# Reshaping a minibinder against a SLOG family protein

A tryptophan marks this site on a SLOG family protein from an unclassified Cyanobium, with a loop methionine nearby and arginines around it. The binder is a helical miniprotein of 64 residues. All structures and binding outcomes here are computed predictions, not measurements.

Target sequence, possibly a single domain: MASDPGCDVAPDGPSYAPHPVVVVACGGRELAWEPSAVRTALLEAVSCRWVLTLFHGGARGADQLVECQAQALGWPVRQRRAEWSRLGMAARPIRNQAMLEEAGGLAHRNGAELLLLAFPGGAGTASCIREAR

Starting binder: MSRELEKEYRRLITDAVESKSSDPEILKEALERLKDVFMDAHPGDEDIKDAIGDMTYDMLEELQ

Co-folded model of the target and the binder:
């Protein structure tokens, strides 16, 4: 009846996007898509939801393209690089796990969905997706 | 310019793998040593060190 969605209105959020998202993006260091294609993939993936933060691994290729487009869209961006000097070859899986735990915690604390977006070309891309499950 | 350094490193690790017939543990140790030498040559360049680490990791995975 008086089924207002409204309870407490979320401050400043999108009008009809009740589910904010945290995005984790990954992909190959050789990705060379046009910037507009990356922007389109980002927008399609979030589907008008409010992006609280986008995480990526800081590599050349997909990560750099994603960072540039997310910044142009005004999204907060957090880079998480592997610590190769300290951890050697374990650095990549350790970074991936820590980044997913951080993004998941942020999503949980804010009632947001955790969204994984994998671009082509990265061996670590498949690992990133599986860890998020 | 870091792209040229990345290309040079990729060439070096590819040459190392192709020139060795060899015990995977010896090859793994050689690649990890090459990574360390190249990273130590560029101590303030986080971008190149990340690229070197990623490329070395990928090569080791391909050797599986």
């Amino acid at each position: 009846m008086a089924s207002d969605p409204g309870c407490d209105v979320a401050p400043d959020g999108p009008s009809y996007a009740p589910h904010p998202v945290v995005v984790v993006a990954c992909g190959g260091r050789e990705l060379a898509w046009e910037p507009s294609a990356v922007r389109t993939a980002l927008l399609e993936a979030v589907s008008c939801r409010w992006v609280l933060t986008l995480f990526h691994g800081g590599a050349r290729g997909a990560d750099q393209l994603v960072e540039c487009q997310a910044q142009a869209l005004g999204w907060p961006v957090r880079q998480r690089r592997a610590e190769w000097s300290r951890l050697g070859m374990a650095a990549r899986p350790i970074r991936n796990q820590a980044m997913l735990e951080e993004a998941g915690g942020l999503a949980h604390r804010n009632g947001a969905e955790l969204l994984l977006l994998a671009f082509p070309g990265g061996a670590g891309t498949a690992s990133c997706i599986r860890e998020a499950r | 310019m870091s792209r040229e350094l990345e290309k040079e490193y990729r060439r070096l690790i590819t040459d190392a793998v192709e020139s060795k017939s060899s015990d995977p543990e010896i090859l793994k140790e050689a690649l990890e040593r090459l990574k360390d030498v190249f990273m130590d040559a560029h101590p303030g360049d986080e971008d190149i060190k990340d690229a070197i680490g990623d490329m070395t990791y990928d090569m080791l995975e391909e050797l599986q």

At the outset, binder helix 1 meets the target's Arg29, Glu30 and Arg60, helix 2 rests on Trp84 and Met89, and helix 3 lays acidic side chains against Arg29, Arg81 and Arg92. Each candidate is built from and compared with the parent, the best design so far. Replaced residues are always the binder's, and the partners they touch are the target's.

## Glu6Tyr and Lys49Met

Glu6, on helix 1, forms salt bridges with Arg29 and Arg60, while Lys49, on helix 3, grazes Trp84 and Ser85. The candidate scores below the parent. Tyr6 hydrogen-bonds to Arg29, Glu30 and Arg60 and leans on Arg60, Met49 stays peripheral, and helix 3 gains contact with Arg81. These additions may not repay the lost charge pairing.

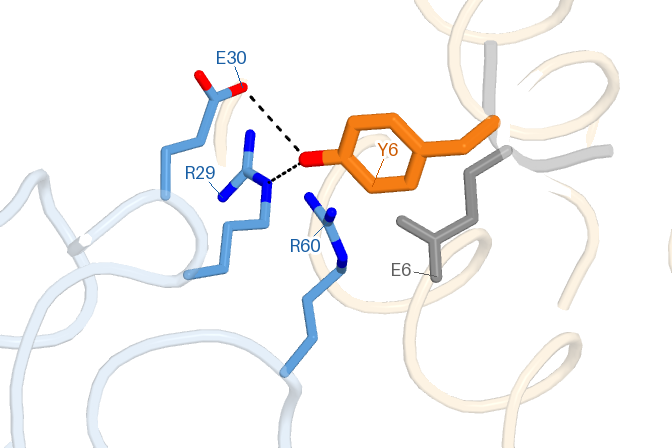
Glu6Tyr, with the old side chain gray, the new one orange, and target Arg29, Glu30 and Arg60 blue. Throughout, dashed lines are the polar contacts of just the one model drawn; the text goes by what most predictions agree on, which may be fewer bonds.

## Glu32Phe and Tyr57Val

Glu32, on helix 2, rests on Met89, and Tyr57, on helix 3, nestles among Trp84, Met89, Arg92 and Pro93. The predicted loss is large, and the binder cannot be placed reliably. Valine is probably too short to fill the ring's space, though Phe32 may contribute.

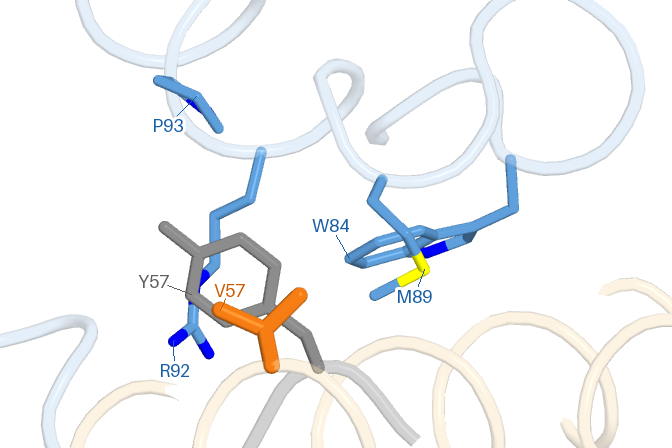
Tyr57Val among target Trp84, Met89, Arg92 and Pro93.

## Ala51Tyr and Asp54Trp

On helix 3, Ala51 just reaches Arg29, and Asp54 pairs with Arg29 and Arg92. This candidate is a far poorer predicted binder, with no dependable docking. Removing a carboxylate shared between arginines while adding bulky rings is the likely trouble.

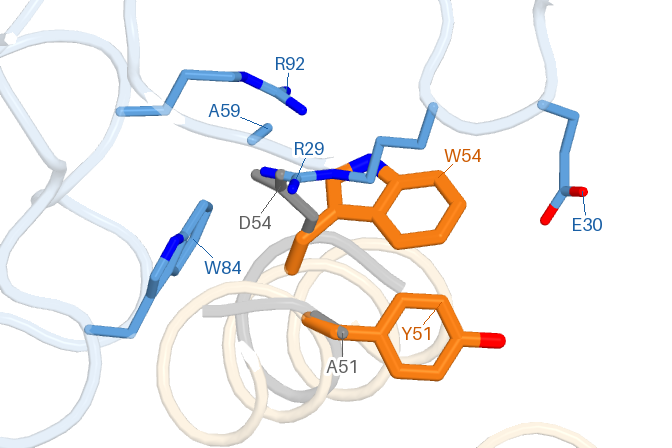
Asp54Trp and Ala51Tyr near target Arg29, Trp84 and Arg92.

## Ala51Pro and Met55Val

Ala51 and Met55 both brush Arg29 from helix 3. The pair scores far below the parent, and its placement is uncertain. Since proline interrupts helical hydrogen bonding and valine is a weak helix former, I suspect damage to the helix itself.

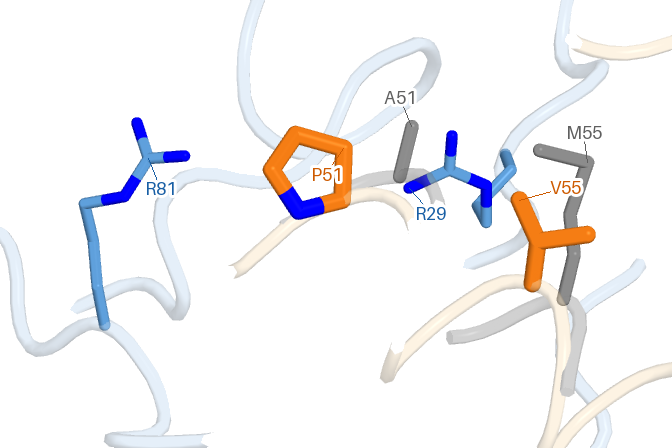
Ala51Pro and Met55Val with target Arg29 and Arg81.

## Gly53Met

Gly53, on helix 3, lies just within reach of Trp84 and Met89. This replacement alone brings a large predicted loss, leaving no trustworthy complex. Glycine probably lets the helix approach so closely that a long side chain has nowhere to go.

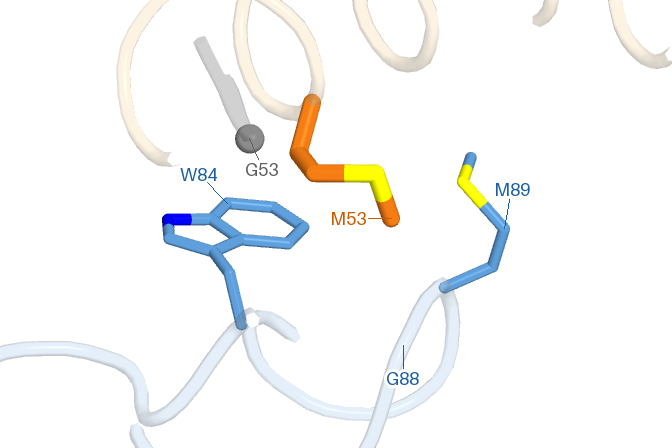
Gly53Met beside target Trp84, Gly88 and Met89.

## Lys35Phe and Lys49Gln

Lys35, on helix 2, lies against Met89, and Lys49 skims Trp84 and Ser85. The result is a predicted gain, and both replacements enter the parent. Phe35 covers Trp84, Gly88 and Met89, while Gln49 remains marginal. The binder's Met39 also reaches Ser85, and its Glu32 eases off Met89. An aromatic ring plausibly suits this nonpolar patch better than lysine, although the two replacements are not separated here.

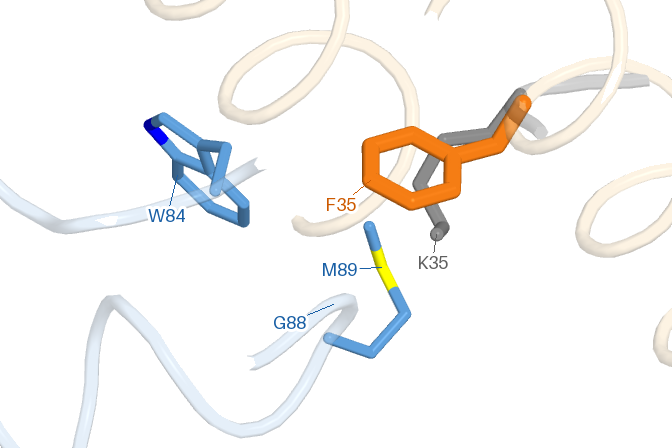
Lys35Phe by target Trp84, Gly88 and Met89, with the old binder superposed on the new pose.

## Asp50Glu and Tyr57Trp

In this parent, Asp50 on helix 3 pairs with Arg81 and hydrogen-bonds to Trp84, and Tyr57 still meets Trp84, Met89, Arg92 and Pro93. The candidate scores about level, so the parent stays. Glu50 keeps the salt bridge and rests on Ala59 and Trp84. Trp57 keeps the tyrosine's partners and hydrogen-bonds to the Met89 backbone, while binder Leu60 leaves Met89. Preserving an acid and a ring apparently makes for an even trade.

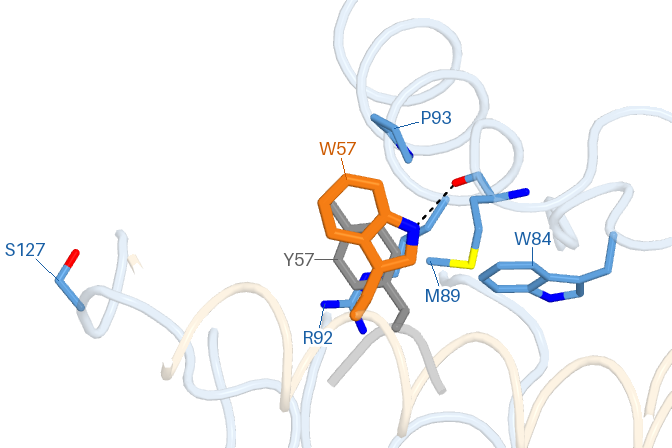
Tyr57Trp among target Trp84, Met89, Arg92 and Pro93.

## Asp58Ser

Asp58, on helix 3, forms a salt bridge with Arg92 and touches Ala123. Serine makes a poorer predicted binder. It hardly reaches either partner, suggesting that Arg92 favors a carboxylate here even with binder Asp54 nearby.

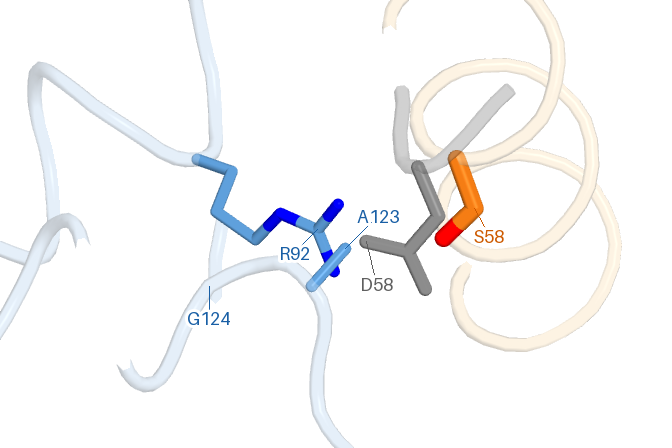
Asp58Ser with target Arg92, Ala123 and Gly124.

## Phe35Gln

Phe35 spans Trp84, Gly88 and Met89. With glutamine, the design scores far below the parent and has no reliable placement. This isolated replacement supports the idea that the ring's nonpolar packing matters.

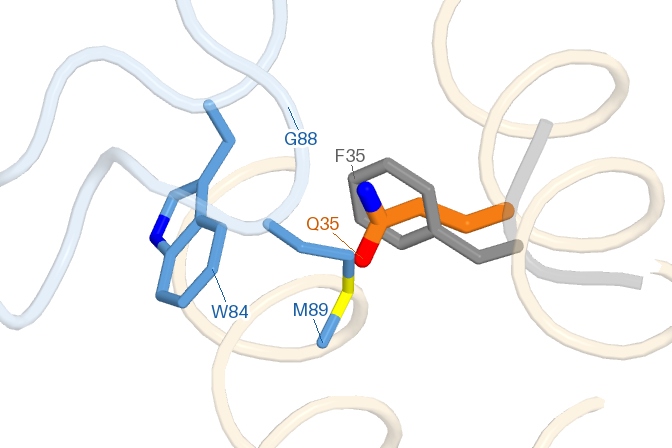
Phe35Gln facing target Trp84, Gly88 and Met89.

## Met39Ile

Met39, on helix 2, sits against Trp84 and Ser85. The candidate is a better predicted binder and becomes the parent. Ile39 keeps the same partners, and binder Gln49 now settles onto Trp84. A less flexible hydrophobic side chain may allow a snugger fit around the tryptophan.

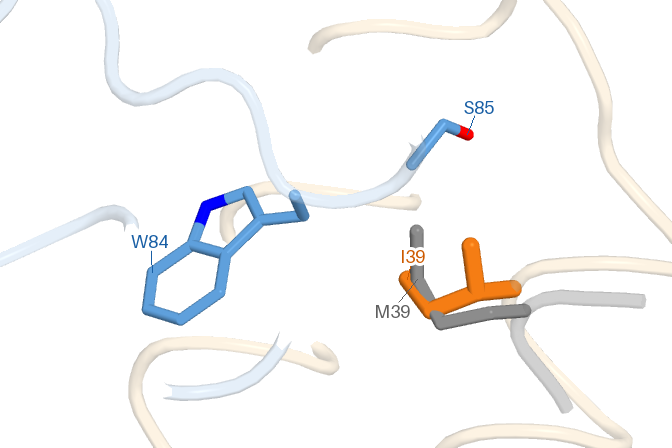
Met39Ile beside target Trp84 and Ser85.

## Asp47Leu and Gln49Ser

On helix 3, Asp47 pairs with Arg81, while Gln49 rests on Trp84 and hydrogen-bonds to Ser85. A large predicted loss follows. Both new side chains only graze those partners, and binder Asp50 loses its own bridge to Arg81. Weaker charge pairing and serine's shorter reach could both be responsible.

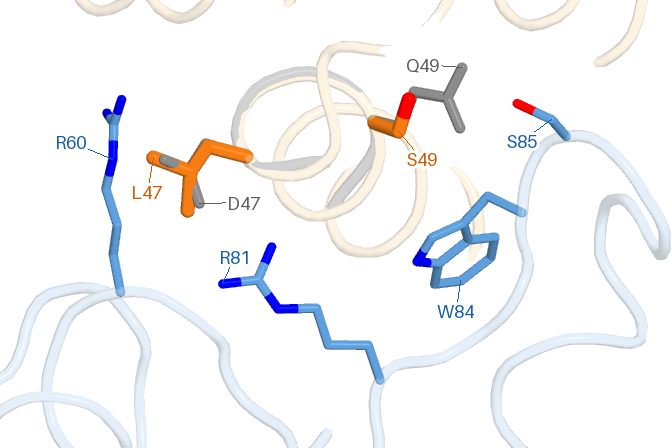
Gln49Ser and Asp47Leu with target Arg60, Arg81, Trp84 and Ser85.

## Arg10Glu

Arg10, on helix 1, forms a salt bridge with Glu30. Reversing its charge leaves the prediction essentially unchanged, and the parent is kept. Glu10 finds no lasting partner, and binder Asp54 loses its packing against Arg29. The bridge to Glu30 therefore looks dispensable.

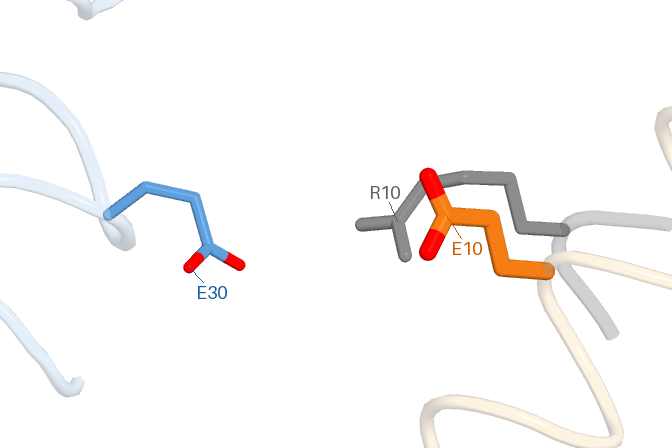
Arg10Glu opposite target Glu30.

## Ile39Val and Glu61Arg

Ile39 contacts Trp84 and Ser85, whereas Glu61, late in helix 3, has no consistent partner. The candidate is a much poorer predicted binder. Val39 retains only Ser85, and Arg61 stays unengaged. Lost packing may matter, as may a positive charge near an arginine-rich surface, but the two cannot be disentangled.

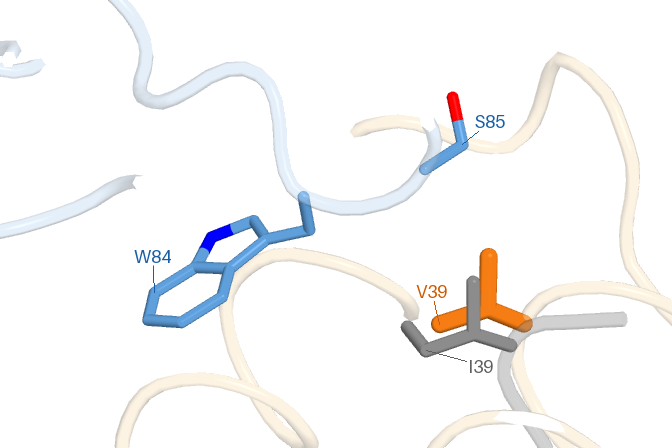
Ile39Val beside target Trp84 and Ser85.

## Ala30Glu and Glu32Val

On helix 2, Ala30 makes no sustained target contact, and Glu32 now only brushes Met89. The candidate scores above the parent, and both replacements are carried forward. Glu30 is likewise unengaged and Val32 merely skims Met89, so the contacts do not explain the predicted gain.

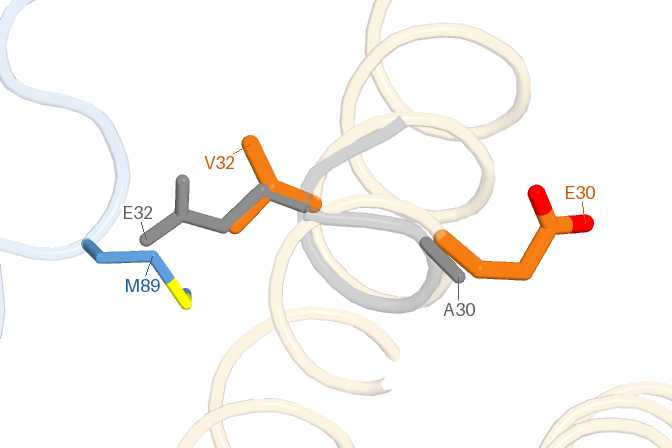
Glu32Val and Ala30Glu with target Met89.

## Glu6Ser and Phe35Ser

Glu6 bridges Arg29 and Arg60, and Phe35 covers Trp84, Gly88 and Met89. Together the serines give a predicted loss. Ser6 lets go of the target, and Ser35 keeps just a glancing touch on Met89. Lost charge pairing and lost ring packing probably share the cost.

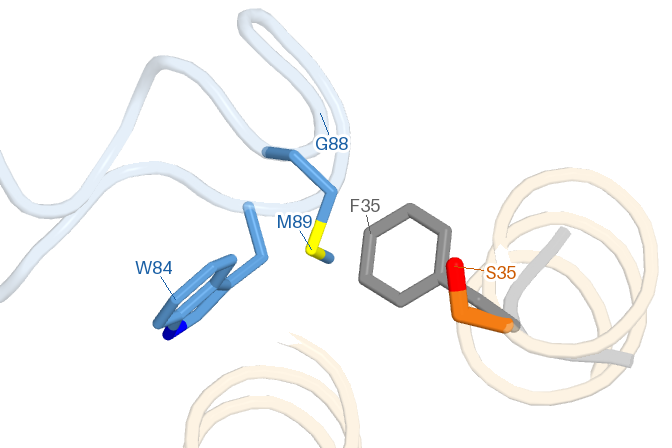
Phe35Ser facing target Trp84, Gly88 and Met89.

## Met1Gln and Ile52Val

Neither Met1, at the amino terminus, nor Ile52, in helix 3, holds a target contact. The candidate roughly ties with the parent and is not kept. The new residues also lack steady partners, which probably explains the indifference.

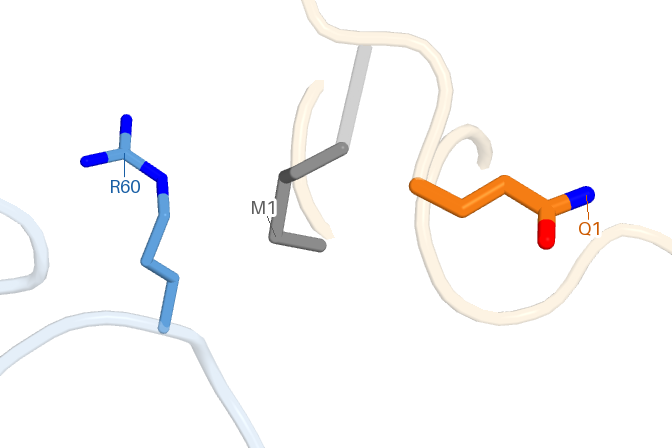
Met1Gln near target Arg60.

## Met1Gln and Ser22Gly

Met1 and Ser22 lie outside the helices, without stable target partners. There is no appreciable predicted change, and the parent stands. Gln1 and Gly22 remain unengaged, so these positions seem tolerant.

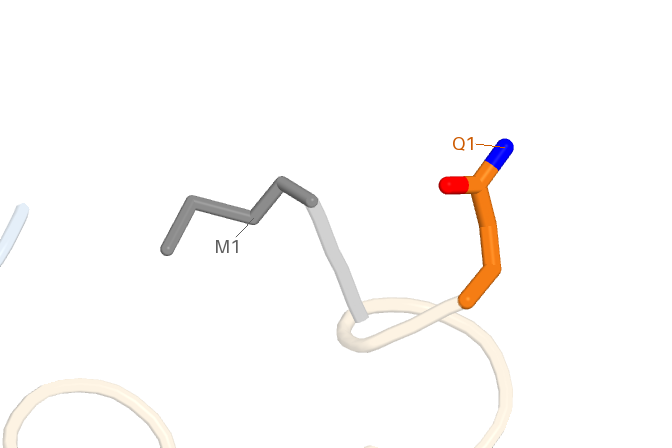
Met1Gln, with the old binder superposed on the new pose and no target residue near enough to draw.

## The resulting design

The best design carries Ala30Glu, Glu32Val, Lys35Phe, Met39Ile and Lys49Gln. It is a far better predicted binder than the start, with a confidently modelled interface.

Final binder: MSRELEKEYRRLITDAVESKSSDPEILKEELVRLFDVFIDAHPGDEDIQDAIGDMTYDMLEELQ

In this complex, binder Glu46 joins Asp47 and Asp50 in pairing with target Arg81, and binder Glu61 reaches target Arg130. Ile39 now packs only against Ser85, so its earlier contact with Trp84 appears not to be essential. The packing of Tyr57 narrows to Arg92 and Pro93.

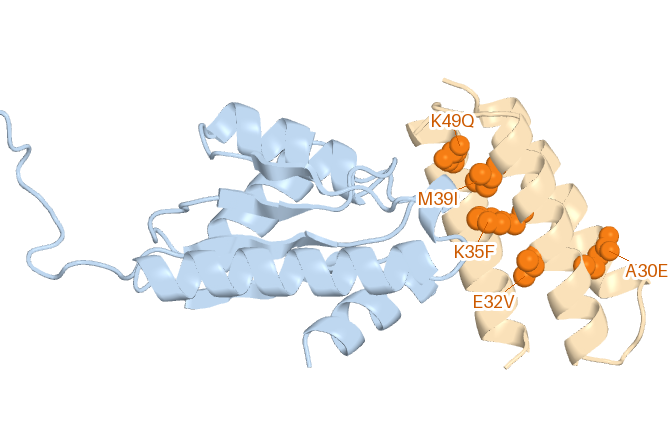
The final complex, with the target pale blue, the binder pale orange, and side chains that differ from the start as orange spheres.

## What this target wants from a binder

The predictions favor nonpolar packing around target Trp84 and Met89, bordered by acids for the arginines. On the binder, that means phenylalanine at 35, isoleucine at 39, an aromatic ring at 57, and glycine left in place at 53. Glutamine at 49 suits target Trp84 and Ser85, though its contribution is never isolated.

Carboxylates are favored at binder positions 46, 47 and 50 for Arg81, at 54 for Arg29 and Arg92, at 58 for Arg92, and probably at 6 for Arg29 and Arg60. Of these, only Asp58 is tested alone. Not every salt bridge counts, as binder position 10 shows.

The predictions argue against bulk at 53, small or neutral polar residues at 35, and stripping away the acids that face arginines. On the weaker evidence of paired replacements, they also discourage proline within helix 3, valine at 39 or 57, and a positive charge at 61.